Designing a minibinder for a DUF4240 domain-containing protein

The target is a DUF4240 domain-containing protein from Methylococcales, possibly just one domain of it. Its binding site is mostly helical, mixing charged and hydrophobic side chains. Every structure and outcome here is computed, not measured.

Target sequence: MKKINFTKSEYRILLDLIYVTDWILHSHDSEDRSDTQEYSNLFQKLMSYAKDMDCDDLIDFDKHLKKYSESFIFEAESPALAYIEKFEDDSFWDELISRLAQRDALTDQKVNNMHTIETEELFAAISKAEDKWSNEFERFGLSRIRLNKTQSDTVH

Starting binder, 88 residues: MTLESLLEDVEEVLANAEASMGEPEEEVVRKIREDMLYVKFKYKDLLNEKKVKYAKIAVRQIVNSDNLEDKLLFLRLGIKVIRELVSK

This is the structural model for those sequences.
Amino acid sequence: MKKINFTKSEYRILLDLIYVTDWILHSHDSEDRSDTQEYSNLFQKLMSYAKDMDCDDLIDFDKHLKKYSESFIFEAESPALAYIEKFEDDSFWDELISRLAQRDALTDQKVNNMHTIETEELFAAISKAEDKWSNEFERFGLSRIRLNKTQSDTVH
Amino acid sequence: MTLESLLEDVEEVLANAEASMGEPEEEVVRKIREDMLYVKFKYKDLLNEKKVKYAKIAVRQIVNSDNLEDKLLFLRLGIKVIRELVSK
Repeated sequence: MKKINFTKSEYRILLDLIYVTDWILHSHDSEDRSDTQEYSNLFQKLMSYAKDMDCDDLIDFDKHLKKYSESFIFEAESPALAYIEKFEDDSFWDELISRLAQRDALTDQKVNNMHTIETEELFAAISKAEDKWSNEFERFGLSRIRLNKTQSDTVH
Repeated sequence: MTLESLLEDVEEVLANAEASMGEPEEEVVRKIREDMLYVKFKYKDLLNEKKVKYAKIAVRQIVNSDNLEDKLLFLRLGIKVIRELVSK
């Protein structure tokens, strides 16, 4: 059995890591998951040391449920939610820009005959489209995005 | 981390996807995305170099394609463009 030593400041960082990981595993779930139960058990074990590590203001214990959770003080002081929000925001814009650029570049290639396009030309077109959409969203967010009416798409 | 090892890993993603012909399409799509997210993370420093801009775009396009046909298309095109970068 190997032991790992934590300073109190390292334990404080560990609580942030638990919050971020638990968010990734469970933030969109409406019910408990059996496939992540071992992670939840470890989080509970680690949080149970909060009093010993002078972090008992950061972790609440619910006597009825017998579960530890982050307190209001943790939420107010921890950078963990800001890290999560940045990751989610950056991921949203990156994926949206990439998908719009792929759509636009492929549409332009159909006009220019797909069999004659060089691979480098395609990726240059995608890069240009990504820059255009990135600039659009930087300036206007989604304020100019609208659904178009199409004649061929009446089924869905 | 080298362009050669990136190329080999992306080639393996395509090979594994093609070998999965008997599986549900949605599971193949999910696996390609997972494998390419791993590749994106593993090579993040290489992919941020300006001289390999098109490799970064290719990896991102494979991850973000929303169906099997498009993921396979961009896997093949991505391999081609990365191979061209390796030969420079």

The binder meets the site mainly through its third and fourth helices. Changes are always in the binder, and each mutant is compared with the parent sequence, the best design so far.

What does I57→T/N64→Y do in the third helix? The mutant performs about level with the parent sequence in silico and is not kept. T57 retains isoleucine's contacts with target F123, I126 and S127. Y64 gives up asparagine's hydrogen bond to target S98 but reaches target D94.

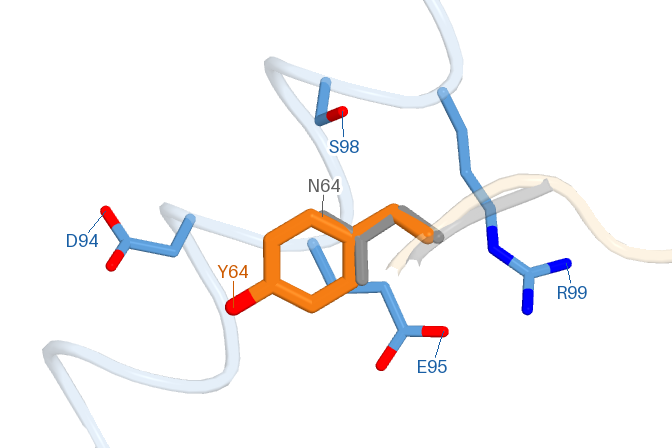
N64→Y beside target D94, E95, S98 and R99, with the old side chain gray, the new one orange and target residues blue. Each close-up shows one of several predicted models, with close polar atoms joined by dashes; the description keeps to bonds found in a majority of the models.

How does K53→I/F74→L fare? It underperforms badly in silico, with no reliable placement on the target. In the parent sequence, loop residue K53 hydrogen-bonds to target S127, and F74 in the fourth helix lies against target Q102, L106, F123 and I126. Losing either the polar tip or the broad ring could be responsible.

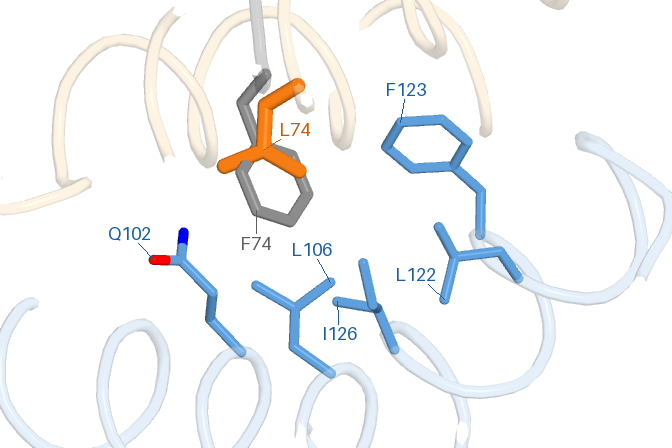
F74→L near target Q102, L106, F123 and I126.

What about Y54→D/L77→A? This mutant falls far short in silico, and its position on the target is uncertain. Y54 normally covers target E120, F123 and A124, while L77 meets F123 from the fourth helix. Both replacements are smaller, so they probably leave that target ring exposed.

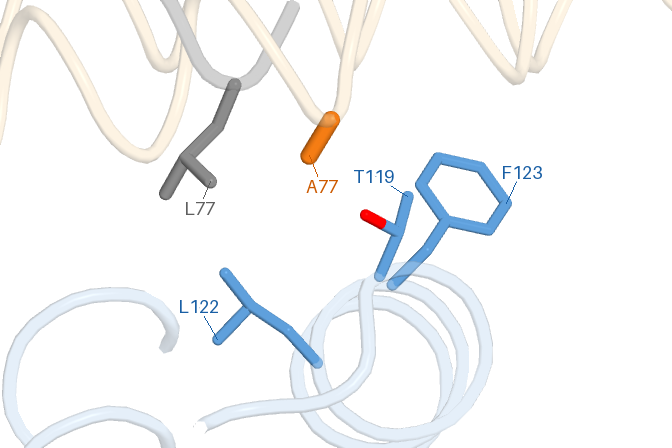
L77→A near target T119, L122 and F123.

What happens with N64→Y/D66→E? The mutant outperforms the parent sequence in silico and takes its place. Y64 lies along target D94, E95 and S98, now hydrogen-bonding to D94. In the following loop, the longer E66 keeps aspartate's salt bridge to target R99 and also rests against that arginine. Both changes plausibly help, but neither is tested alone.

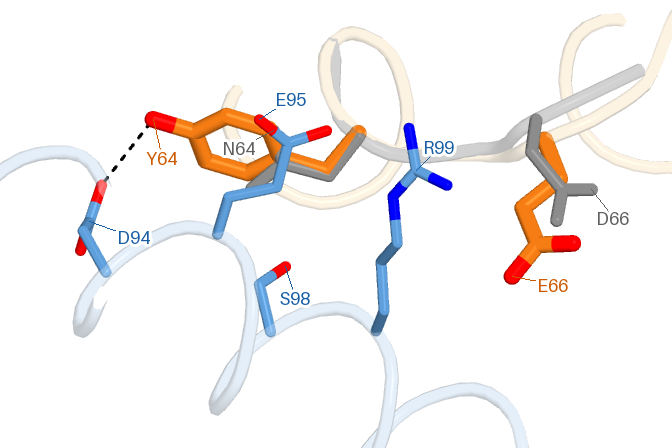
N64→Y/D66→E with target D94, E95, S98 and R99.

How does V81→Y affect the fourth helix? It outperforms in silico and joins the parent sequence. Valine touches target T119 and F123, and tyrosine extends that coverage to E120. Binder K53 also switches from target S127 to a salt bridge with E120. The larger ring seems to fill out this edge of the interface.

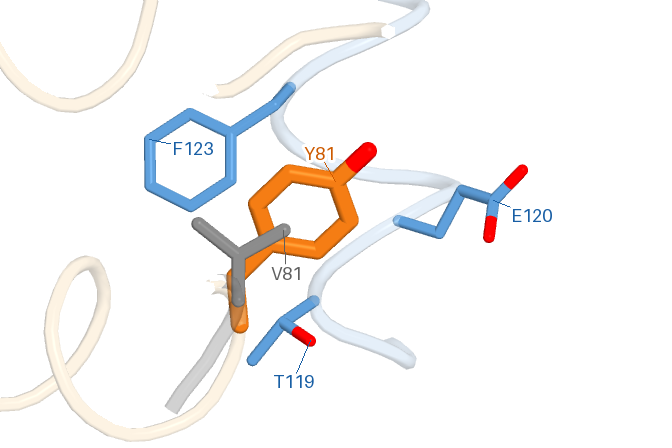
V81→Y with target T119, E120 and F123.

What comes of I57→T/R60→N? Performance in silico is about unchanged, and the parent sequence stays. T57 remains against target I126 and S127 and adds a hydrogen bond to E130. R60's salt bridges to target D94 and E130 vanish, and N60 only grazes target S98. Those bridges appear dispensable here.

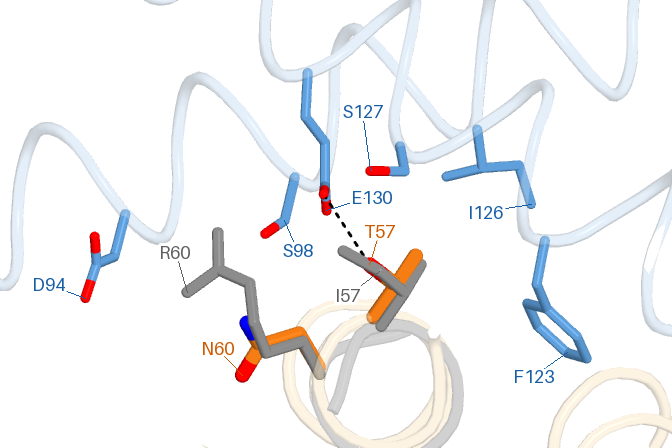
I57→T/R60→N near target D94, S98, I126, S127 and E130.

And R60→S/L77→A? This pair underperforms in silico. Serine likewise gives up the salt bridges, while A77 keeps target F123 but loses leucine's reach to M114 and L122. Since the previous mutant tolerates losing R60, the missing hydrophobic contact is the likelier cause, though neither change is isolated.

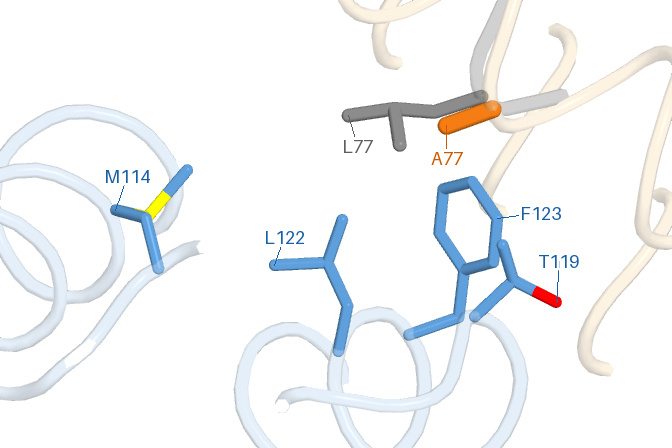
L77→A with target M114, L122 and F123.

What follows from L73→G/F74→I? In silico, it underperforms by a wide margin. L73's faint contact with target L106 and M114 disappears, and I74 retains only F123, losing Q102, L106 and I126. Isoleucine probably cannot span the patch as phenylalanine does, and glycine may also loosen the fourth helix.

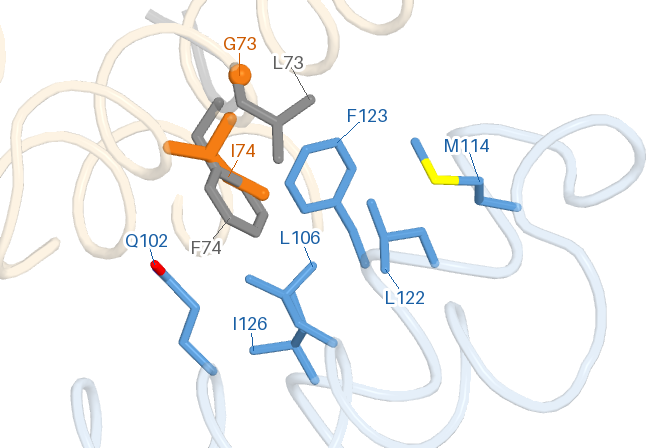
L73→G/F74→I near target Q102, L106, M114, F123 and I126.

What does I57→T do alone? It roughly matches the parent sequence in silico and is not adopted. Threonine touches target I126 and S127 just as isoleucine does, suggesting that a compact branched side chain suffices, polar or not.

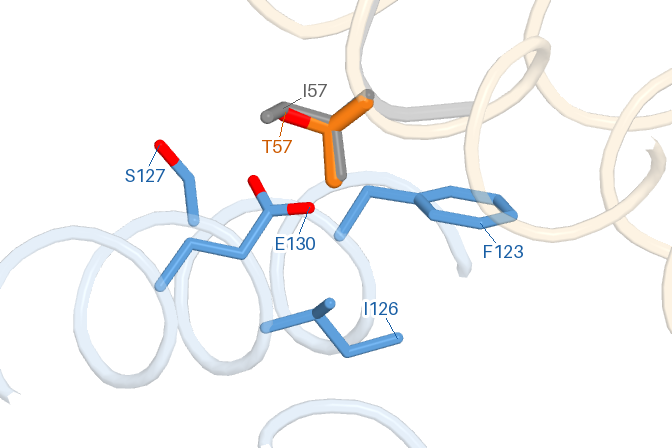
I57→T near target F123, I126, S127 and E130.

How about Y54→D by itself? The mutant underperforms heavily in silico. Tyrosine spans target E120, F123, A124 and S127, whereas aspartate touches only F123. Binder K53 also loses its salt bridge to E120. A short acid probably both uncovers this surface and repels the target's nearby glutamate.

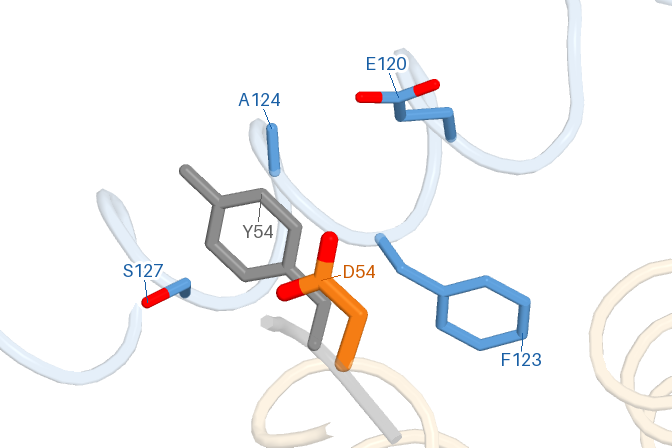
Y54→D with target E120, F123, A124 and S127.

Where does R60→N alone land? It comes out about even in silico, leaving the parent sequence in place. Asparagine merely brushes target S98, forfeiting the salt bridges to D94 and E130 and a hydrogen bond to D94's backbone. These links apparently add little, perhaps because water competes for the charges.

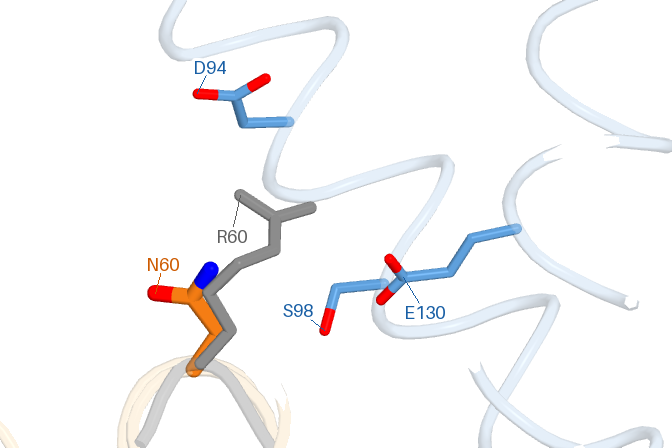
R60→N near target D94, S98 and E130.

What is the effect of I57→W? It underperforms severely in silico, and no dependable complex emerges. Isoleucine sits against target I126 and S127, in a space that also accepts threonine. Tryptophan is probably too bulky to fit between the helices.

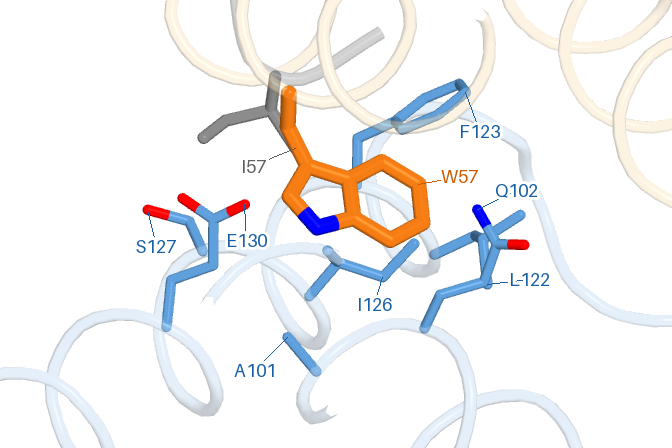
I57→W laid onto the parent sequence's pose, near target F123, I126, S127 and E130.

How does R33→A/Y81→W compare? It underperforms the parent sequence in silico. In the second helix, alanine removes R33's salt bridge to target E95, along with its proximity to the like-charged R99. W81 touches target T119, E120 and F123 as tyrosine does, but binder E84 and K88 lose their links to T119 and E120. Either change could account for the drop.

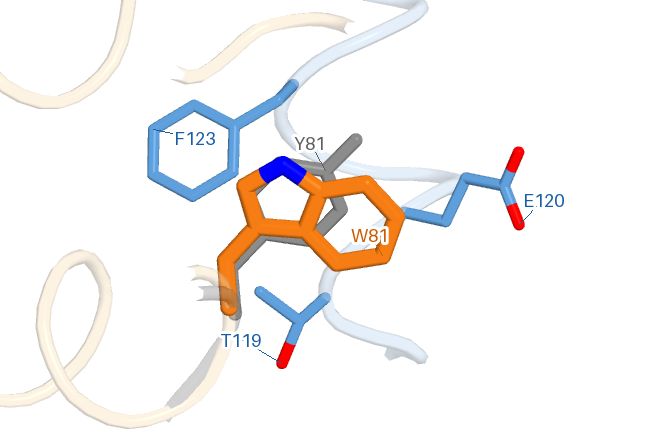
Y81→W with target T119, E120 and F123.

What results from A58→L/Q61→V, midway along the third helix? The mutant underperforms sharply in silico. L58 still meets target F123, though its bulk may crowd the ring. V61 stays against target I126 and keeps a backbone hydrogen bond to Q102, but cannot make glutamine's side-chain bonds to S98, Q102 and E130. Crowding and lost polar partners may both contribute.

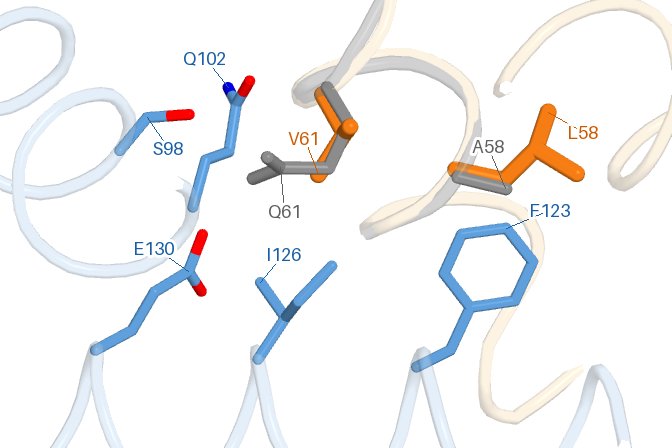
A58→L/Q61→V near target S98, Q102, F123, I126 and E130.

What does M1→P do at the binder's N-terminus? It underperforms greatly in silico, yielding no trustworthy binding arrangement. M1 has no consistent contact with the target, so the contacts do not explain this result.

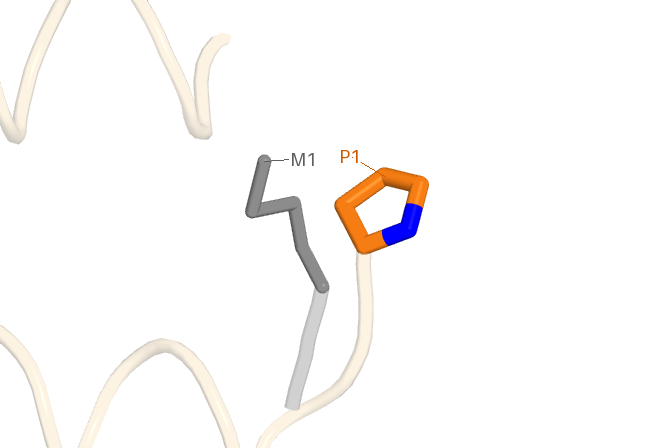
M1→P, with no target residue close enough to be drawn.

How does Y54→H/Y81→I perform? In silico, it underperforms by a long way. H54 keeps target F123 and A124 but loses E120 and S127, and binder K53's salt bridge to E120 disappears. I81 touches the same target residues as tyrosine. The shorter reach at 54 fits the aspartate result, but losing the ring at 81 may matter too.

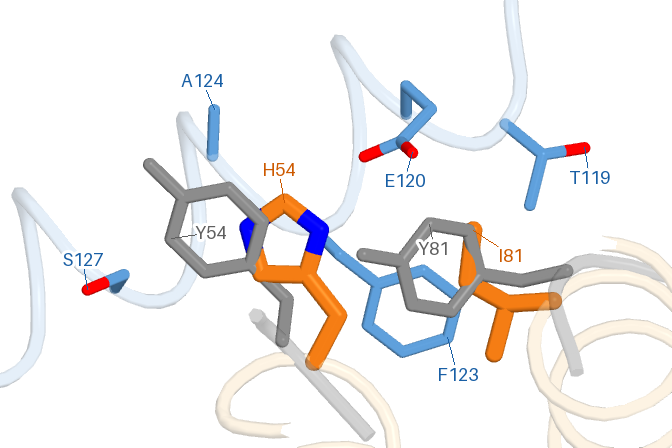
Y54→H/Y81→I with target T119, E120, F123, A124 and S127.

The best design overall carries N64→Y/D66→E/V81→Y. It far outperforms the starting binder in silico, with a confidently predicted interface.

Final sequence: MTLESLLEDVEEVLANAEASMGEPEEEVVRKIREDMLYVKFKYKDLLNEKKVKYAKIAVRQIVYSENLEDKLLFLRLGIKYIRELVSK

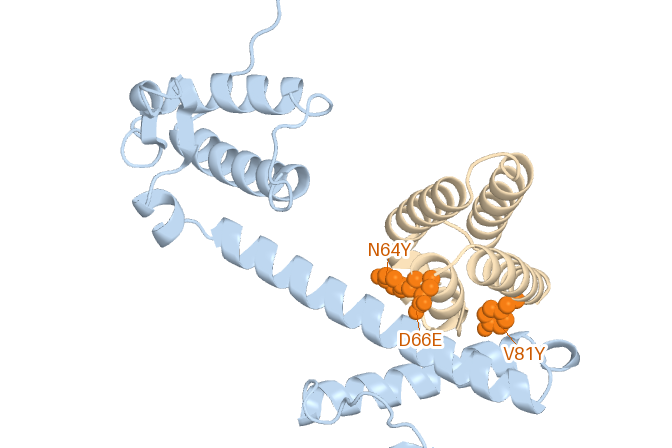
The final complex, with the target pale blue, the binder pale orange and side chains that differ from the start as orange spheres.

The predictions favor a binder that surrounds target F123 and its hydrophobic neighbors, with tyrosine at binder positions 54 and 81, phenylalanine at 74 and leucine at 77. Position 57 suits a compact isoleucine or threonine. Alanine at 58 and the hydrogen-bonding glutamine at 61 look worth keeping, although they are only tested together. Toward target D94 and R99, the favored pairing is tyrosine at 64 with glutamate at 66, while position 60 accepts asparagine as readily as arginine.

The predictions disfavor aspartate at 54, tryptophan at 57 and, for unexplained reasons, proline at 1. Evidence from paired changes also cautions against shrinking 74 or 77 and against replacing the tyrosine at 81.